# Nanobody variants against a Corallococcus DUF4440 protein

The starting design was a 114-residue nanobody that sat with its CDR3 loop against helices, strands and a loop of its target, a DUF4440 domain-containing protein from Corallococcus. All structures and binding effects here were predicted rather than measured, and may be mistaken.

Target sequence: MASVDTDRQQLTALLEQYRRGFESLDVARLQALWDREYPQLLYVPQERARPIRGWVGISQYYDALRTHLERGSRMSLEDMALDVMGEVAFAFFTYHFEGERVDGAGTFTNDGRVSFVFHRKAGEWRAIHYHESAPGSR

Starting nanobody: QVQLVESGGGLVQAGGSLRLSCAASGSDLRLYWNGWYRQAPGKQRELVAAINPDGKIKYADSVKGRFTLSRDNAKNTVYLQMNSLKPEDTAVYYCNVEARFVYWGQGTQVTVSS

Predicted starting complex, target first:
Amino acid sequence: MASVDTDRQQLTALLEQYRRGFESLDVARLQALWDREYPQLLYVPQERARPIRGWVGISQYYDALRTHLERGSRMSLEDMALDVMGEVAFAFFTYHFEGERVDGAGTFTNDGRVSFVFHRKAGEWRAIHYHESAPGSR
Amino acid sequence: QVQLVESGGGLVQAGGSLRLSCAASGSDLRLYWNGWYRQAPGKQRELVAAINPDGKIKYADSVKGRFTLSRDNAKNTVYLQMNSLKPEDTAVYYCNVEARFVYWGQGTQVTVSS
């Protein structure tokens, strides 16, 4: 029987799955976060002028990770807030990412601020919405 | 999709000048480090000049005083003014943006004859 403590444990495991997926550029691990059948999937990456809608676009965004970076090496999440609201949950965090450029030009780093929405489907939590912004100047 | 298009390369005699342009689409250059790298045959790609969101610019020691980086926010374009060119400046020049990922243009050849 699910409880708020059980829900928080499952959602924390999904956030760790997200962290590890980016840390190692593990496309399958990132794709597995999502409810691919949810009709209103939305993914807003910090660098794109327009949002990505639907599963095909989200899957392709993750598929391209290895074309931009040789590897990931570190992904840390901070400023975590997690709120469970019945069948929907909201997470906020900031991240720091370190990886290696494909061109041999050394270490690449990136920071972001994330709002991540999950819903419960058949006893399991899955992602349905992701919004990421670049940190502001100064 | 994030795209970067370089232009302005070419052949020039030593002591001459060129101006490179990099027009970006699909992403806002103001949010990230962006600028120019170069790669000579058989060498690693190296930084030439880059600008950050705060407007701070860094240059490689080998080009300082000769090259000037600027950004036109309205056109989402970064420029590299290259003066007093030397044969050792010969390379393919790539612009980049270091956003969620590192995005590169296809490069523009600069050749400086002695």

Numbering runs sequentially along each chain, with no antibody scheme. In CDR3, Arg100 paired with target Glu132, Phe101 lay against a largely hydrophobic patch around target Leu65, and Glu98 formed a salt bridge with target Arg101. The target loop from Gln46 to Ala49 made hydrogen bonds with the binder's Gly26, Ser27 and Tyr32 in CDR1, as well as its Gln1 and Tyr103. Framework residues Arg45 and Trp104 met another target loop at Asp103. Each variant carried one swap and was compared with the template, meaning the best design up to that point.

1. Swapping arginine 100 to glutamate in CDR3 gave a variant that ranked far worse. The arginine had rested against target Phe22, Gln46, Glu47 and Tyr95, with a hydrogen bond to Tyr95 and a salt bridge to Glu132. With glutamate, the nanobody could not be placed reliably. A negative charge was probably unwelcome so near the target's acidic Glu47 and Glu132.

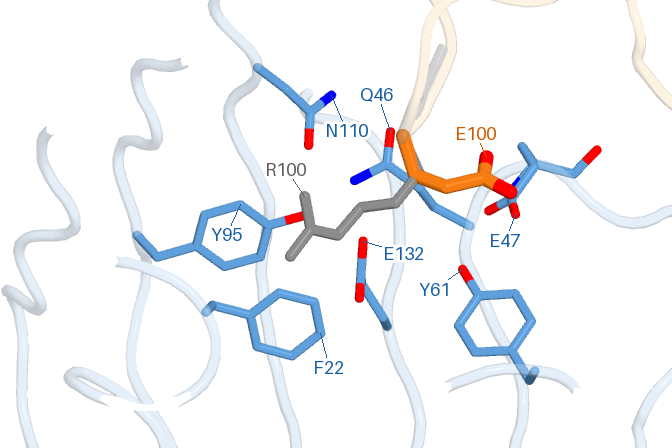
Arginine 100 (gray) to glutamate (orange), with the variant overlaid on the template's pose and target residues, including Glu47, Tyr95 and Glu132, in blue. Each close-up shows one of several predicted models, with close polar atoms joined by dashes; only those that persist from model to model count as bonds in the text.

2. In CDR1, tyrosine 32 to glutamate also ranked far worse. The tyrosine had hydrogen-bonded to both the backbone and side chain of target Gln46 while leaning on Glu47. No dependable binding arrangement emerged for the variant, plausibly because the swap removed a broad ring and brought a carboxylate toward an acidic neighbor.

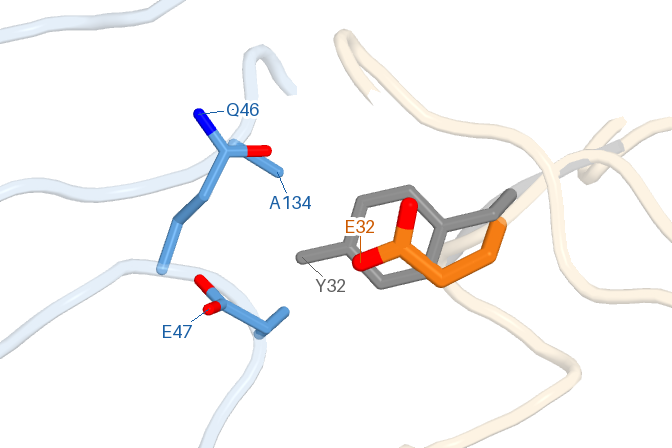
Tyrosine 32 to glutamate, superposed on the template's pose beside target Gln46, Glu47 and Ala134.

3. Changing aspartate 54 to tryptophan in CDR2 made the design rank worse. The aspartate had only grazed Arg138, at the end of the target chain, yet the variant's position on the target became uncertain. A favorable charge attraction may have been lost, but so faint a contact did not really explain the result.

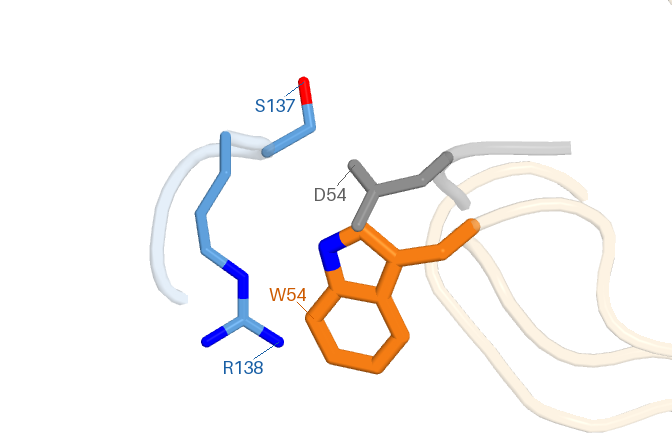
Aspartate 54 to tryptophan, with target Ser137 and Arg138.

4. The variant carrying arginine 100 to phenylalanine ranked far worse. A phenyl ring might have suited the aromatic company of target Phe22 and Tyr95, but it could reproduce neither the hydrogen bond to Tyr95 nor the salt bridge to Glu132. The prediction settled on no convincing complex, suggesting that bulk alone was insufficient here.

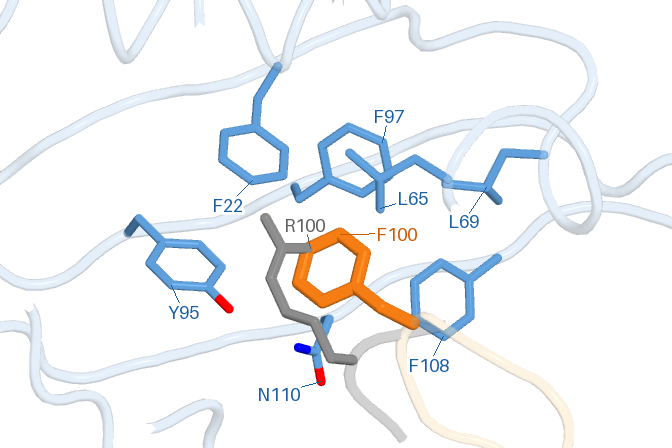
Arginine 100 to phenylalanine, among target residues including Phe22, Tyr95, Phe97 and Phe108.

5. With valine 102 to tryptophan, further along CDR3, the design ranked far worse. The compact valine had fitted against target Arg101 and Phe108. The variant had no trustworthy placement from which to read new contacts, but the indole was probably too large for that space.

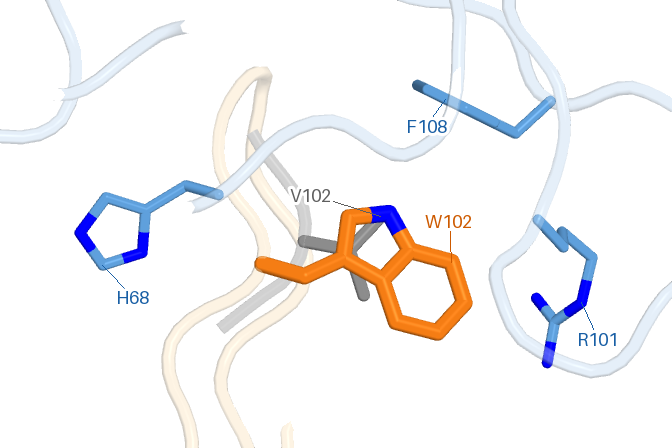
Valine 102 to tryptophan, near target His68, Arg101 and Phe108.

6. Tyrosine 32 to tryptophan ranked better, and this variant became the template. The hydrogen bonds to target Gln46 disappeared, and the larger ring instead lay across Gln46, Glu47 and Ala134. Elsewhere, the binder's framework Tyr37 gained contact with target Arg101 and Ala105, including a hydrogen bond to the arginine. Covering this stretch of the target with a flat surface seemed to matter more than keeping the tyrosine's hydrogen bonds.

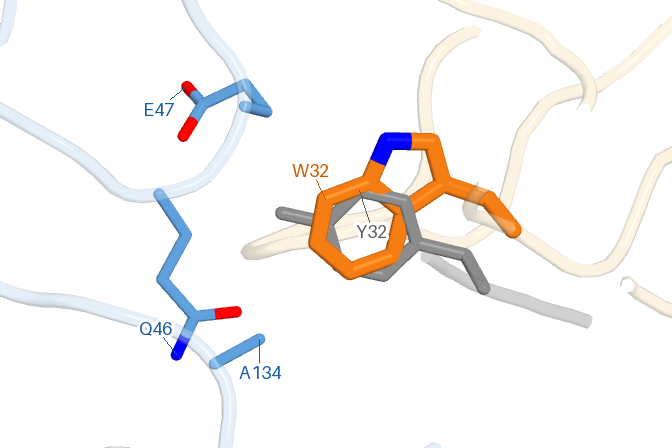
Tyrosine 32 to tryptophan, with target Gln46, Glu47 and Ala134.

7. Valine 102 to proline ranked far better and was carried forward alongside Trp32. In the template, the valine had touched target Leu69 and Phe108; proline kept both and added His68 and Arg101. Nearby, binder Trp104 gained a hydrogen bond to the backbone of target His68. Some packing was lost: binder Trp32 with target Ala134, binder Glu98 with target Arg101, and binder Arg100 with target Phe22. Proline restricts the backbone, so it may have held CDR3 in a suitable shape while fitting where tryptophan apparently could not.

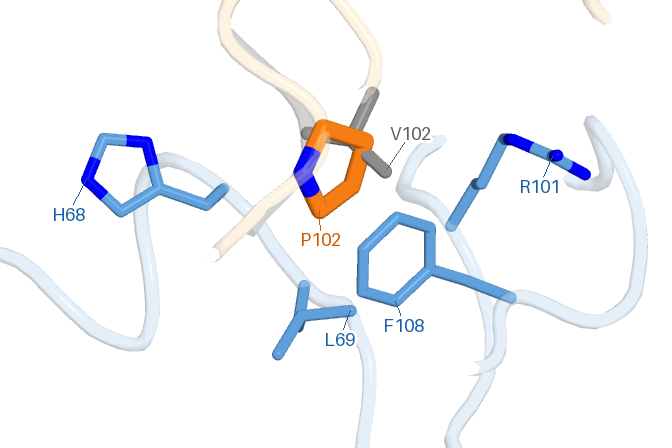
Valine 102 to proline, amid target His68, Leu69, Arg101 and Phe108.

8. Against this new template, tryptophan 32 to valine ranked far worse. Where the indole had covered target Gln46 and Glu47, valine scarcely reached them. Framework Tyr37, Gln39 and Gln44 also lost their respective contacts with target Ala105, Asp103 and Gly104. Binder Asp54 picked up a hydrogen bond to target Ser137, and Arg100 regained target Phe22, but these did not compensate. A hydrophobic side chain apparently needed reach as well.

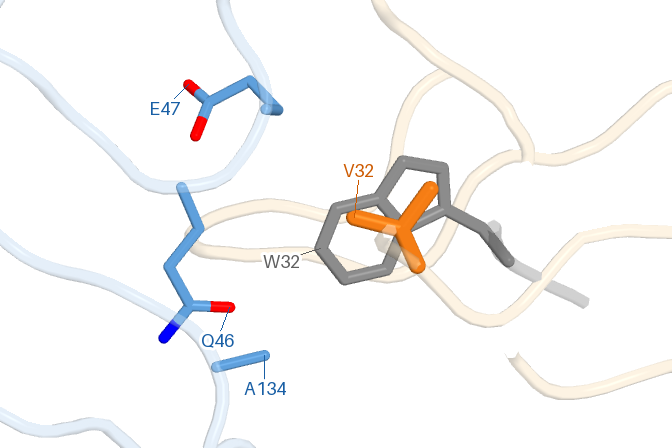
Tryptophan 32 to valine, beside target Gln46, Glu47 and Ala134.

9. Taking tryptophan 32 to asparagine likewise left the design ranking far worse. Asparagine formed a hydrogen bond to target Gln46 but gave up the ring's packing against Gln46 and Glu47. Binder Arg100 recovered target Phe22, while the same framework contacts fell away as with valine. That shared loss hinted that the large ring helped set the angle at which the whole nanobody sat.

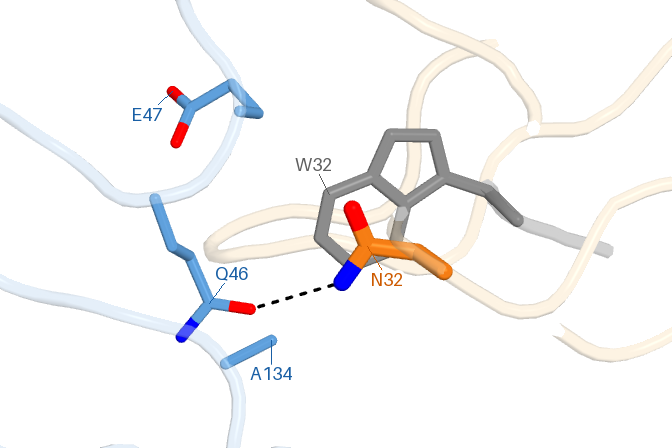
Tryptophan 32 to asparagine, with target Gln46, Glu47 and Ala134.

10. The swap of arginine 100 to isoleucine ranked far worse. In this template the arginine still lay along target Gln46, Glu47 and Tyr95, bonding to Tyr95 and Glu132. A short, branched hydrocarbon offered nothing to those polar partners, which was the likely reason that no well-defined complex was predicted.

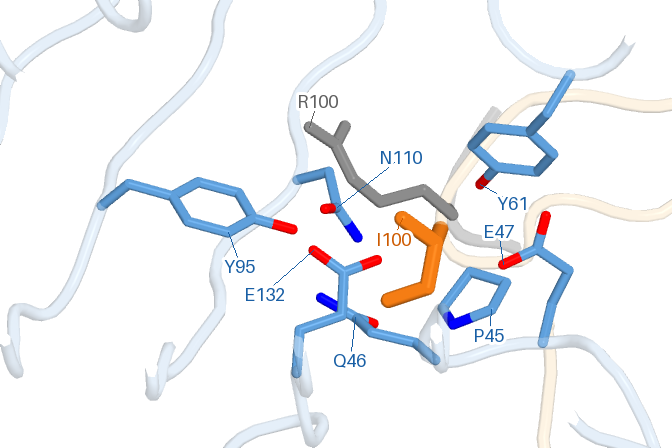
Arginine 100 to isoleucine, overlaid on the template's pose near target Gln46, Glu47, Tyr95 and Glu132.

11. Glycine 26 to lysine, in CDR1, ranked about the same, so the template kept its glycine. The main-chain hydrogen bond between that glycine and target Ala49 gave way to glancing contacts with target Glu47, Arg48 and Ala49. The bond therefore appeared dispensable, and the flexible lysine seemed to be accommodated without adding much.

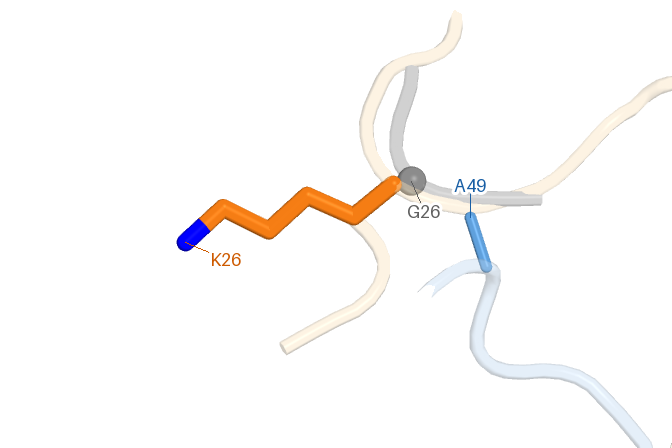
Glycine 26 to lysine, next to target Ala49.

12. Changing tyrosine 103 to serine in CDR3 produced a variant that ranked far worse. The tyrosine had lain against target Glu47 and His68 and hydrogen-bonded to Glu47, whereas serine merely brushed His68. The backbone of binder Pro102 gained a hydrogen bond to target His68, but those from binder Ala99 to target Asn110 and from binder Trp104 to the His68 backbone were lost. The ring probably both delivered the hydroxyl to its partner and braced the surrounding loop.

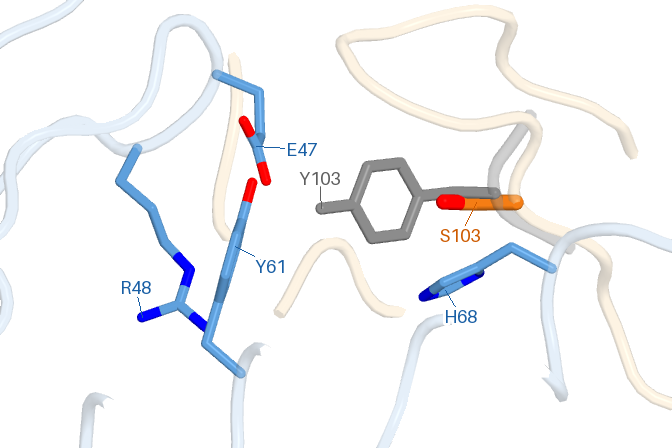
Tyrosine 103 to serine, with target Glu47, Arg48, Tyr61 and His68.

13. With phenylalanine 101 to glutamine, also in CDR3, the design ranked far worse. The phenyl ring had nestled among target Phe22, Tyr61, Leu65, His68 and Leu69, a patch formed mostly by helices. The variant could not be positioned with any certainty. A polar amide was presumably a poor match for these aromatic and aliphatic side chains, which would do little to replace the water it had to shed.

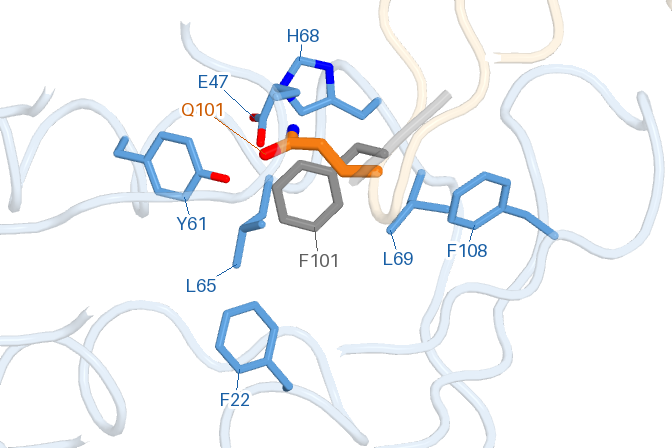
Phenylalanine 101 to glutamine, superposed on the template's pose among target Phe22, Tyr61, Leu65, His68 and Leu69.

14. Tryptophan 33 to glutamate, in CDR1, ranked better and joined Trp32 and Pro102 in the template. Neither the old nor the new side chain made a persistent contact with the target, so the contacts did not explain the gain. An indirect effect on the nanobody's own loops was possible, but remained a guess.

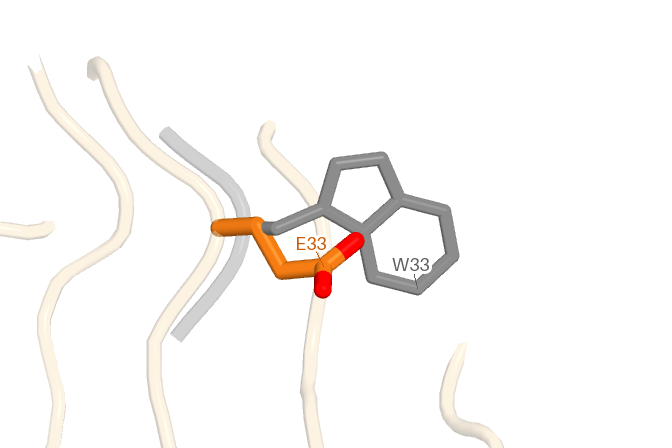
Tryptophan 33 to glutamate, with no target residue near enough to be drawn.

15. On that template, glycine 26 to isoleucine ranked far worse. Isoleucine leaned on target Glu47, and the main-chain hydrogen bond to Ala49 was lost. Its neighbors rearranged: binder Val2 met target Glu47, and binder Ser27 traded its original hydrogen bond for new ones to the backbone of target Gln46 and Glu47. Framework Tyr37 and Gln39 came away from target Ala105 and Asp103. Since lysine had lost the Ala49 bond without penalty, the likelier cause was isoleucine's branching close to the backbone, which may have shifted how the binder sat.

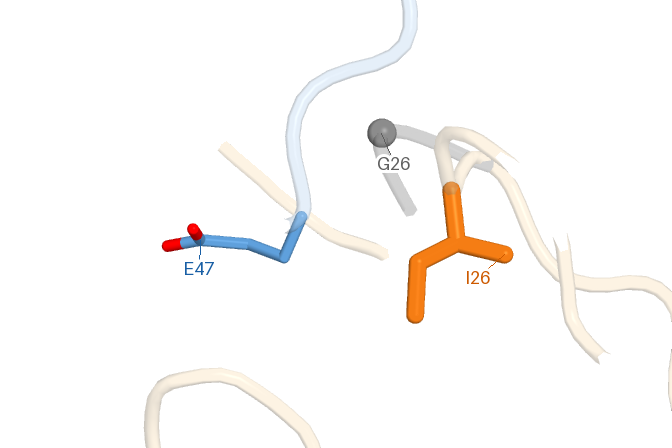
Glycine 26 to isoleucine beside target Glu47, with the template overlaid on the variant's pose.

16. Tryptophan 32 to asparagine, now with Glu33 beside it, ranked far worse once more. This time the asparagine touched target Glu47 as well as hydrogen-bonding to Gln46, and binder Arg100 regained target Phe22. Even so, the ring's coverage of Gln46 was gone, along with the packing of framework Tyr37, Gln39 and Gln44 against the target. The neighboring swap did not appear to relieve the need for a large ring.

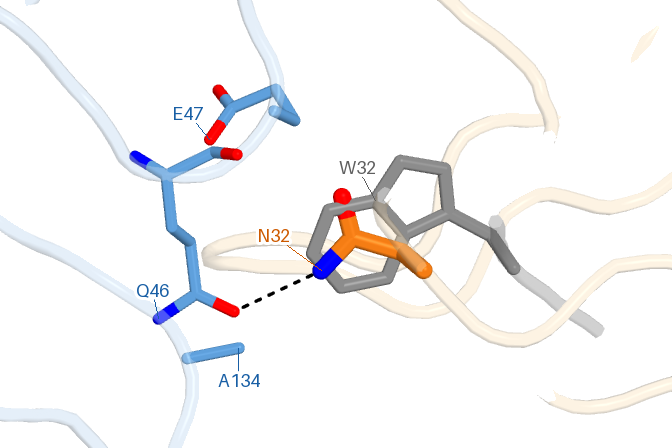
Tryptophan 32 to asparagine, near target Gln46, Glu47 and Ala134.

17. The variant with arginine 100 to valine ranked far worse. Valine had neither the length to follow the arginine's path past target Gln46 and Glu47 nor the chemistry to bond with Tyr95 and Glu132, and the prediction gave no reliable placement. Acidic, aromatic and aliphatic replacements had all fared alike, pointing to a need for a long, positively charged hydrogen-bond donor.

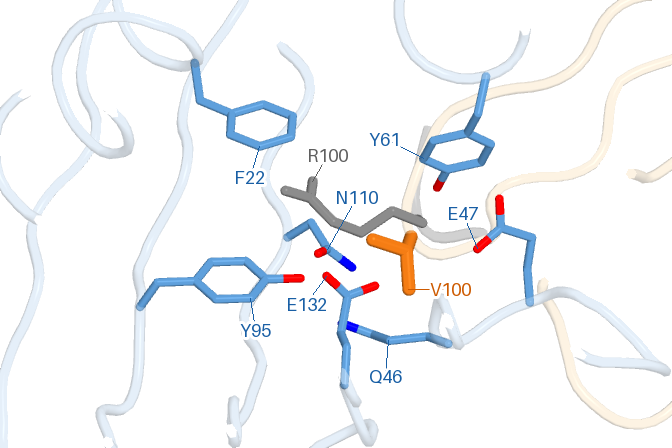
Arginine 100 to valine, laid over the template's pose with target residues including Glu47, Tyr95 and Glu132.

The best design overall was variant 14, which combined tyrosine 32 to tryptophan, valine 102 to proline and tryptophan 33 to glutamate. It ranked far better than the starting nanobody, and its interface was predicted with confidence.

Final nanobody: QVQLVESGGGLVQAGGSLRLSCAASGSDLRLWENGWYRQAPGKQRELVAAINPDGKIKYADSVKGRFTLSRDNAKNTVYLQMNSLKPEDTAVYYCNVEARFPYWGQGTQVTVSS

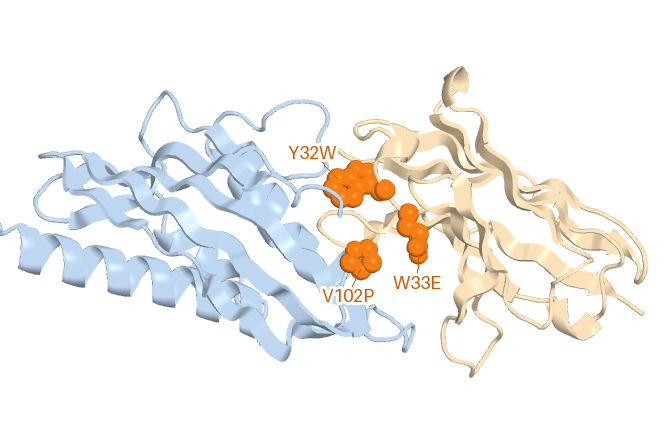
The whole final complex, with the target in pale blue, the binder in pale orange and the side chains that differ from the start as orange spheres.

Taken together, the predictions favored an interface carried by binder positions 100 to 103 and supported by position 32. They preferred arginine at 100 to reach target Tyr95 and Glu132, a hydrophobic ring at 101 for the patch around target Leu65, a compact proline at 102 against target His68 and Phe108, and tyrosine at 103 to span target Glu47 and His68. At 32, a broad aromatic face over target Gln46 and Glu47 did best, with tryptophan ahead of tyrosine. Glutamate was preferred to tryptophan at 33, for no evident reason. The salt bridges from binder Glu98 to target Arg101 and from binder Arg45 to target Asp103 persisted, although no swap tested them.

The predictions argued against replacing binder Arg100, putting small or acidic residues at 32, making 101 polar, adding great bulk at 102 or shortening 103. Even at the edges, isoleucine at 26 and tryptophan at 54 were disfavored. As modelled, this target was best served by a charged anchor in a conformationally restrained CDR3, with aromatic rings covering the surfaces around it.